# Shaping a Nanobody Against an ASCH Domain Protein

The target is an ASCH domain-containing protein from the Terrabacteria group of bacteria. Its site spans strands, a helix and nearby loops.

Target sequence: MKKHYYTLRPQPFNRIKEGRKKIGMRLFDDKRQNLKVGDVICFTNTETNEELNVEVLALTRFKDFNELYAAFTPLDLGYLEAETISPQDMEKYYSARQIMKFGVLAIRIKVLNSENV

Starting nanobody: DVQLVESGGGSVQAGGSLRLSCAASGKYSYHYATGWFRQAPGKEREGVAAGSASVRPGYYADSVKGRFTVSLDNAENTVYLQMNSLKPEDTALYYCAAAQYFYYGSFPTNYFDYWGQGTQVTVSS

Predicted starting complex, target first:
């Protein structure tokens, strides 16, 4: 078991904290190649500096976000009922070139108790 | 550099069940997608079922949906295909395959990089 330290914007952070977003999404870049099932991720909210620990339950690679979005429910990806579901939302954070170079990683997570030592 | 070895094939009467196993070794990882394919004599190899640790449920060909189930044991790097209510038309050489990417709803043979040698399933009427 290994602990990883990631940052996360407030919206996805809060949706994970609330237990509605169950799938984290990242490029399968060099940093993510060290991530393993059973590891812990400590997310730091980029605006509030609040921390949230999650356990990695499963990992799956996809060619791009179109393929990833097809494999999971919108609810698991953290979309609210009123939101338009679009894989292109991820291009705000990852360029098309980066997505083609690395591919993408779906990270199924479980929020850990804040008292976890 | 990924090795896949199938086992569990054999002969069974129609309506019976078999469980195939696919043991993975080498540079296999649990973020790989796995699939089961089959090839009957004189036919092209066809996709039967595919899954990964994250994706629920896996994909199944219409001809086996409701009868076959894919499952994974990450601790043993083993993928299973449970085959129930077998029919004579299920007779084929069954292959395990692995791919670095999961492709939801589609698993042509050229998407899979690693293949086992196959295990024969024979269903008699």
């Amino acid at each position: 078991m290994k602990k990883h330290y990631y940052t996360l914007r407030p919206q996805p952070f809060n949706r994970i904290k609330e237990g509605r977003k169950k799938i984290g999404m990242r490029l399968f870049d060099d940093k993510r190649q060290n991530l393993k099932v059973g590891d812990v991720i400590c997310f730091t909210n980029t605006e509030t500096n609040e921390e949230l620990n999650v356990e990695v339950l499963a990992l799956t690679r996809f060619k791009d976000f179109n393929e990833l979005y097809a494999a999971f429910t919108p609810l698991d990806l953290g979309y609210l009922e009123a939101e338009t579901i679009s894989p292109q939302d991820m291009e705000k954070y990852y360029s098309a070139r980066q997505i083609m170079k690395f591919g993408v990683l779906a990270i199924r997570i479980k929020v850990l108790n804040s008292e976890n030592v | 550099d990924v090795q896949l070895v199938e086992s569990g094939g054999g002969s069974v009467q129609a309506g019976g069940s078999l469980r195939l196993s696919c043991a993975a070794s080498g540079k296999y990882s649990y973020h790989y997608a796995t699939g089961w394919f089959r090839q009957a004599p004189g036919k092209e190899r066809e996709g039967v079922a595919a899954g990964s640790a994250s994706v629920r449920p896996g994909y199944y060909a219409d001809s086996v949906k409701g009868r076959f189930t894919v499952s994974l044991d990450n601790a043993e790097n083993t993928v299973y295909l449970q085959m129930n209510s077998l029919k004579p038309e299920d007779t084929a050489l069954y292959y395990c395959a692995a791919a670095q990417y999961f492709y939801y709803g589609s698993f042509p043979t050229n998407y899979f990089d690693y293949w086992g040698q196959g295990t024969q399933v024979t269903v008699s009427s």

The site centres on the target's Ala58–Phe62 strand, followed by Lys63 and a helix carrying Glu67, Ala70 and Ala71. Numbering runs sequentially along each chain, not by an antibody scheme. All structures and effects here are computed rather than measured.

Each variant is compared with the parent sequence, the best design up to that point. Replacements are always in the binder.

## 1. Val55Pro

Q: Val55 in CDR2 rests on the target's Ala71 and Phe72. After Val55Pro, is the binder predicted to bind more or less avidly?

A: Less avidly, it seems, and the parent stays. No reliable pose emerges. Proline restricts the backbone and may distort this loop.

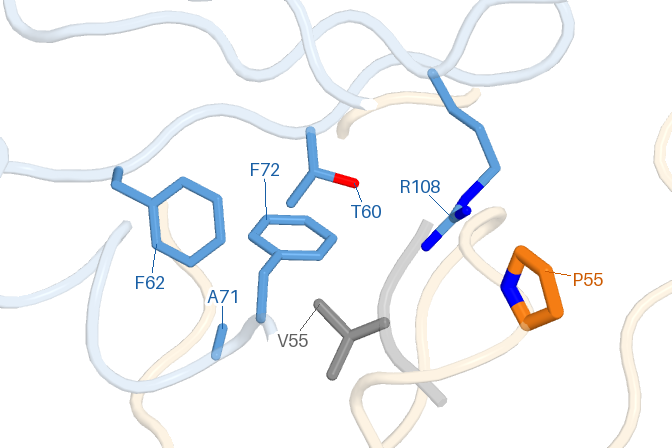
Val55Pro overlaid on the parent's pose near target Ala71 and Phe72, with the old side chain gray, the new one orange and target residues blue. Dashes in these pictures mark polar contacts in a single prediction; the discussion ignores those that don't recur across predictions.

## 2. Phe107Leu

Q: Phe107 in CDR3 makes no lasting target contact. How is Phe107Leu expected to bind compared with the parent?

A: About as the parent does, so it is not adopted. Leucine also stays clear of the target, which probably explains the indifference.

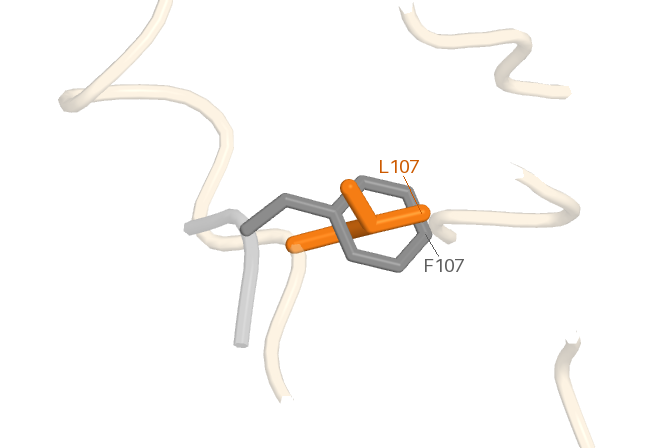
Phe107Leu, with no target residue close enough to draw.

## 3. Tyr30Val/Phe102Tyr

Q: Tyr30 in CDR1 touches the target's Lys36 and Val37. Phe102 in CDR3 lies against Thr60 and Phe62 and shares a backbone hydrogen bond with Arg61. Does Tyr30Val/Phe102Tyr weaken or strengthen the modelled association?

A: It weakens it in the model and is dropped. The pose becomes uncertain. The added hydroxyl at 102 may fit poorly, or valine may be too short at 30; the effects cannot be separated.

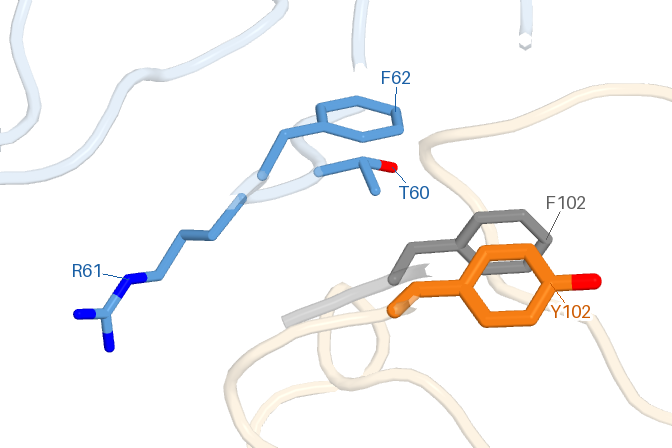
Phe102Tyr overlaid on the parent's pose beside target Thr60, Arg61 and Phe62.

## 4. Ser54Phe/Val55Pro

Q: Ser54 hydrogen-bonds to the target's Leu59, Thr60 and Arg108 and touches Phe72, while Val55 meets Ala71 and Phe72. Should I prioritize Ser54Phe/Val55Pro?

A: There is no particular reason to: predicted binding is about unchanged, and the parent stays. The binder shifts, placing Phe54 against Thr60, Phe72 and Ala106, while Pro55 keeps valine's partners. Binder Tyr28 now touches Gln33, and binder His31 and Arg56 hydrogen-bond to the backbones of Leu35 and Ala71, respectively. These gains may offset serine's lost bonds.

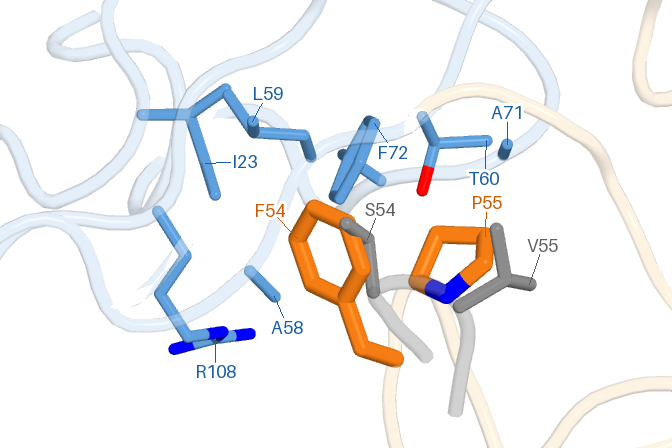
Ser54Phe/Val55Pro near target Thr60, Ala71 and Phe72.

## 5. His31Leu/Arg56Met

Q: His31 contacts the target's Leu59 and Arg61, while Arg56 has no steady partner. Is His31Leu/Arg56Met expected to keep, gain or lose binding?

A: It is likely to gain binding, and becomes the parent sequence. Leu31 settles against Phe28 and Leu59, binder Tyr30 reaches Leu59, and binder Ala53 meets Ala58. Met56 stays off the target. Leucine plausibly suits this hydrophobic patch better than histidine, though neither replacement is tested alone.

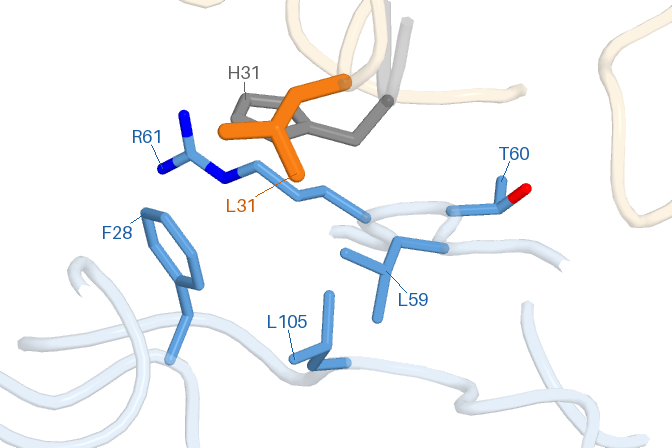
His31Leu beside target Phe28, Leu59 and Arg61.

## 6. Ser54Phe

Q: Ser54 now hydrogen-bonds to the target's Thr60 and Arg108 and touches Phe72. After Ser54Phe, is predicted binding more or less avid?

A: Much less avid, it seems, so serine stays. The model finds no convincing placement. A large ring probably cannot fit in this pose; the earlier Phe54 variant had Pro55, a different parent and a shifted pose.

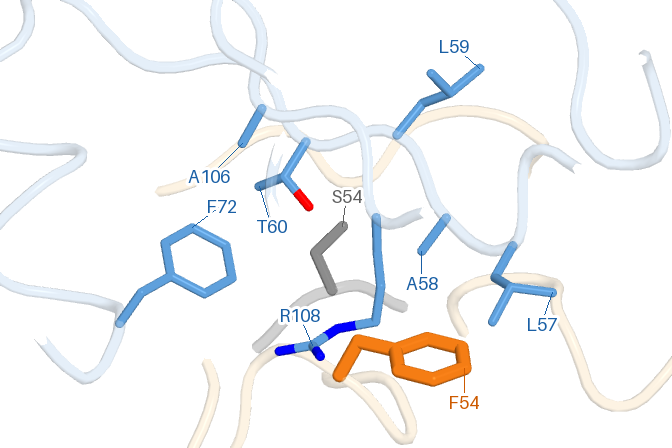
Ser54Phe near target Thr60, Phe72 and Arg108.

## 7. Tyr103Asp/Tyr104Arg

Q: In CDR3, Tyr103 leans on the target's Lys63. Tyr104 covers Ala70 and Ala71, and its backbone hydrogen-bonds to Glu67. How is Tyr103Asp/Tyr104Arg predicted to compare with the parent?

A: It is predicted to bind far more weakly and is discarded. No dependable pose remains. Aspartate may be repelled by Glu67, and arginine may cover the two alanines less well than a ring does.

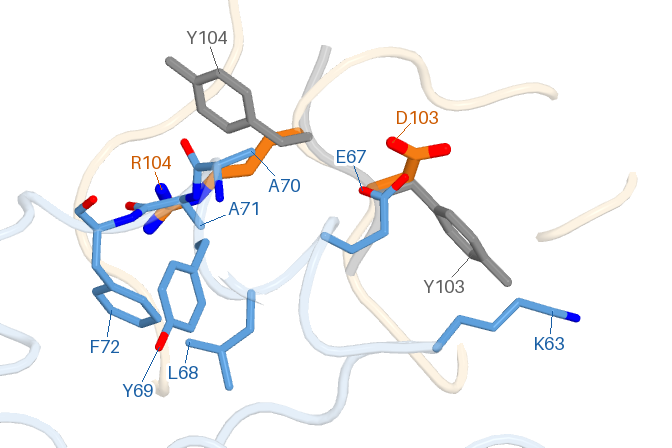
Tyr103Asp/Tyr104Arg overlaid on the parent's pose near target Lys63, Glu67, Ala70 and Ala71.

## 8. Tyr30Pro/Val55Pro

Q: Tyr30 touches the target's Lys36 and Leu59, and Val55 touches Ala71 and Phe72. Does Tyr30Pro/Val55Pro weaken or strengthen the computed association?

A: It greatly weakens it in the model, and the parent stands. The binder cannot be placed with confidence. Prolines in both CDR1 and CDR2 may bend the loops away from their contacts.

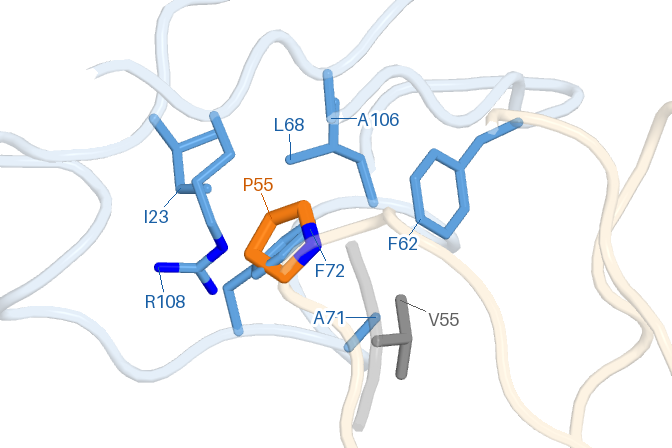
Val55Pro overlaid on the parent's pose near target Phe62, Ala71 and Phe72.

## 9. Ser52Leu/Ser54Tyr

Q: Both serines hydrogen-bond to the target's Thr60, and Ser54 also contacts Phe72 and Arg108. Should I prioritize Ser52Leu/Ser54Tyr?

A: No, deprioritize it; predicted binding falls sharply and the pose is unresolved. Both replacements add bulk where CDR2 lies close to the strand, so crowding is a likely cause. Leucine also lacks serine's hydroxyl.

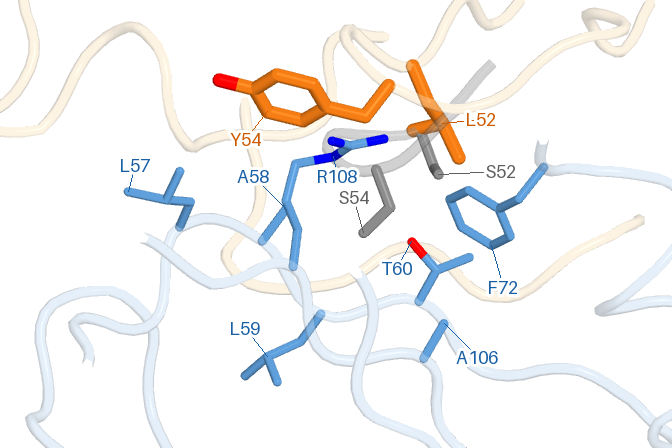
Ser52Leu/Ser54Tyr near target Thr60, Phe72 and Arg108.

## 10. Val55Pro

Q: In the parent carrying Leu31 and Met56, Val55 still sits on the target's Ala71 and Phe72. Is Val55Pro expected to keep, gain or lose binding here?

A: It is likely to lose a great deal, so valine stays. Again no trustworthy pose appears. Proline seems ill suited to this loop, having been tolerated only alongside Phe54 in a shifted pose.

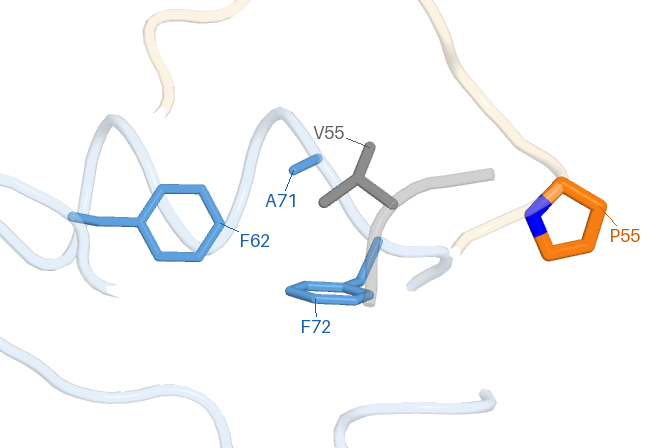
Val55Pro overlaid on the parent's pose beside target Phe62, Ala71 and Phe72.

## 11. Tyr103Lys

Q: Tyr103 rests against the target's Lys63. After Tyr103Lys, does the modelled binder bind more or less avidly?

A: Far more avidly, the model suggests, and this becomes the parent sequence. Lys103 lies along Glu67 and forms a salt bridge with it. Binder Tyr111 now touches Lys63 and hydrogen-bonds to Glu67. The backbone hydrogen bonds from binder Ser54 to Thr60 and from Tyr104 to Glu67 disappear, but the charge pairing and Tyr111's contacts apparently outweigh them.

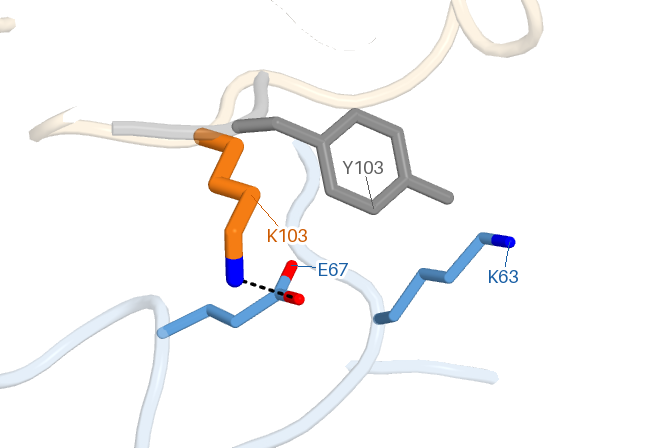
Tyr103Lys with target Lys63 and Glu67.

## 12. Leu31Ile

Q: Leu31 nestles against the target's Phe28 and Leu59. How is Leu31Ile expected to bind relative to the parent?

A: Far more weakly, by prediction, so leucine stays. Ile31 keeps both partners and adds Arg61 and Leu105, yet binder Tyr30 loses Val37 and Tyr111 loses Lys63 and Glu67. Branching next to the backbone may nudge the binder out of position, at a cost that extra local contacts do not repay.

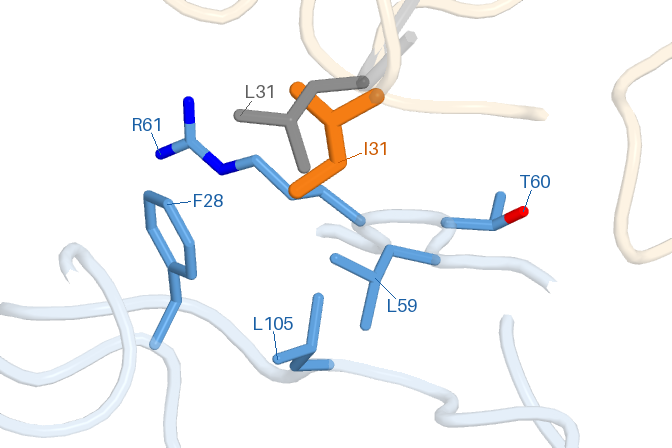
Leu31Ile among target Phe28, Leu59, Arg61 and Leu105.

## 13. Tyr30Leu/Ser54Ala

Q: Tyr30 contacts the target's Lys36, Val37 and Leu59. Ser54 hydrogen-bonds to Thr60 and Arg108 and touches Phe72. Does Tyr30Leu/Ser54Ala weaken or strengthen the predicted association?

A: It strengthens it in the model and becomes the parent sequence. Leu30 keeps only Val37. Ala54 fits against Ala58 and Phe72, with backbone hydrogen bonds to Thr60 and Arg108, and binder Leu31 gains Arg61. Smaller side chains may let the loops seat more closely, although the credit cannot be divided.

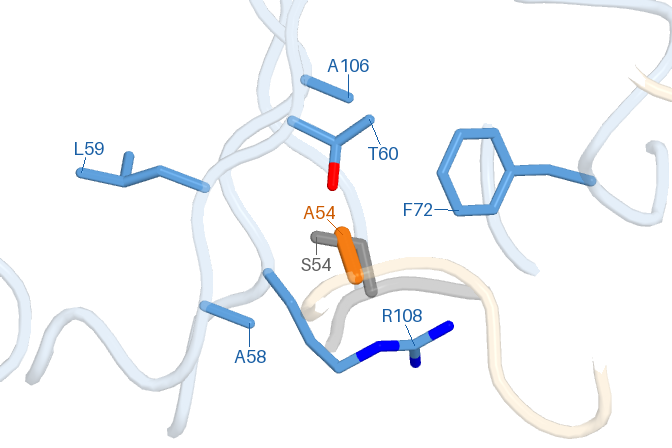
Ser54Ala near target Ala58, Thr60, Phe72 and Arg108.

## 14. Ala54Thr/Tyr101Gln

Q: Ala54 is tucked against the target's Ala58 and Phe72. Tyr101 in CDR3 spans Arg61, Phe62 and Lys63 and hydrogen-bonds to Arg61. Should I prioritize Ala54Thr/Tyr101Gln?

A: No, keep the parent; computed binding drops steeply, with no credible pose. Threonine may crowd the space at 54, and glutamine gives up a broad aromatic surface. Either could be responsible.

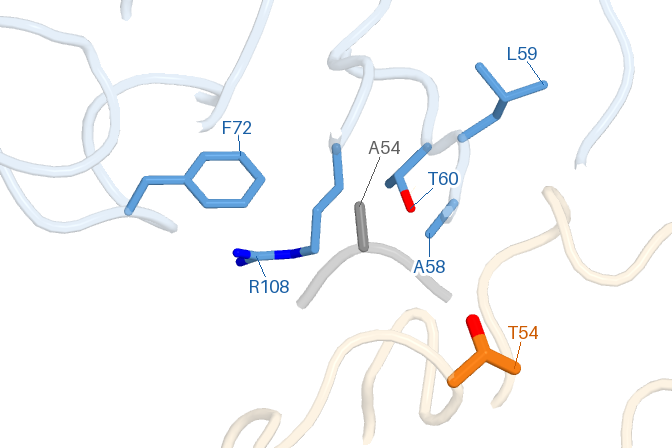
Ala54Thr overlaid on the parent's pose near target Ala58, Thr60 and Phe72.

## 15. Leu31Val/Gln100Tyr

Q: Leu31 touches the target's Phe28, Leu59 and Arg61, and Gln100 hydrogen-bonds to Arg61. Is Leu31Val/Gln100Tyr expected to keep, gain or lose binding?

A: It is likely to lose much of it and is set aside. Val31 no longer reaches Phe28. Tyr100 lies on Arg61 and bonds to it through the backbone, while binder Tyr101 loses its own bond to Arg61. Valine branches as isoleucine does, so it may contribute, but so may the rearrangement around Arg61.

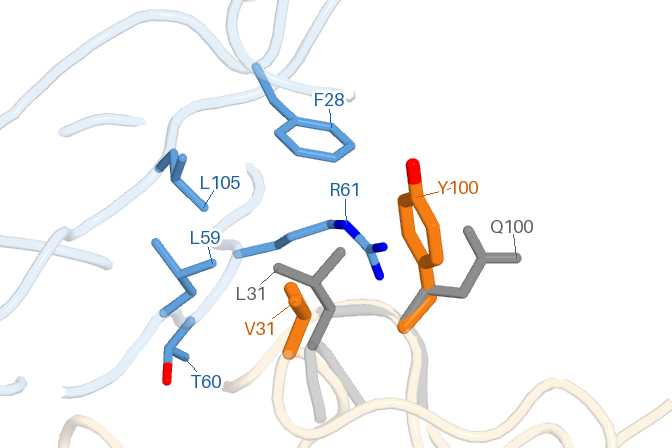
Leu31Val/Gln100Tyr near target Phe28, Leu59 and Arg61.

## 16. Ala53Tyr/Tyr111Asp

Q: Ala53 touches the target's Ala58, while Tyr111 rests on Lys63 and hydrogen-bonds to Glu67. After Ala53Tyr/Tyr111Asp, is predicted binding more or less avid?

A: Much less avid, it seems, and the parent remains. Tyr53 still meets Ala58 and binder Ala54 gains Leu59, but Asp111 only grazes Lys63 and has no bond to Glu67. Trading tyrosine for a negative charge near Glu67 is a plausible cause, though bulk at 53 may also matter.

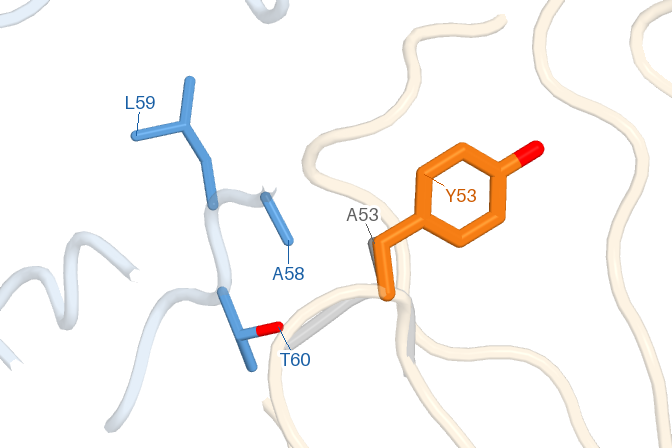
Ala53Tyr beside target Ala58, Leu59 and Thr60.

## What this target wants

The best design carries Tyr30Leu/His31Leu/Ser54Ala/Arg56Met/Tyr103Lys. It is predicted to bind far better than the starting nanobody, with a confidently modelled interface.

Final nanobody: DVQLVESGGGSVQAGGSLRLSCAASGKYSLLYATGWFRQAPGKEREGVAAGSAAVMPGYYADSVKGRFTVSLDNAENTVYLQMNSLKPEDTALYYCAAAQYFKYGSFPTNYFDYWGQGTQVTVSS

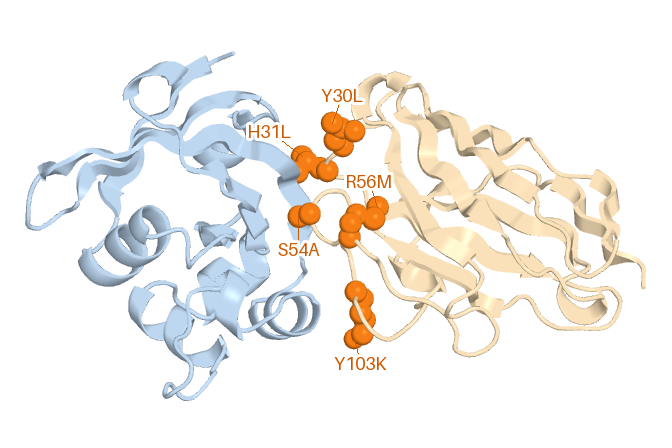
The final complex, target pale blue and binder pale orange, with side chains that differ from the start as orange spheres.

In CDR3, the predictions favor a positive charge at 103 facing the target's Glu67; Tyr103Lys is the only gain traced to a single replacement. Tyr111 works beside it on Lys63 and Glu67. Binder Gln100, Tyr101 and Phe102 hold the target strand around Arg61, while Tyr104 covers Ala70 and Ala71. These five residues are changed only in paired replacements, so their individual importance is inferred.

In CDR1, the predictions favor leucine at 31 on the target's Phe28 and Leu59, with Leu30 against Val37. In CDR2 they favor compact residues: Ser52 bonding to Thr60, Ala53 and Ala54 against Ala58, and Val55 on Ala71 and Phe72.

The predictions generally discourage bulk at binder positions 52–54, proline at 55, isoleucine or valine at 31, and acidic side chains near the target's Glu67.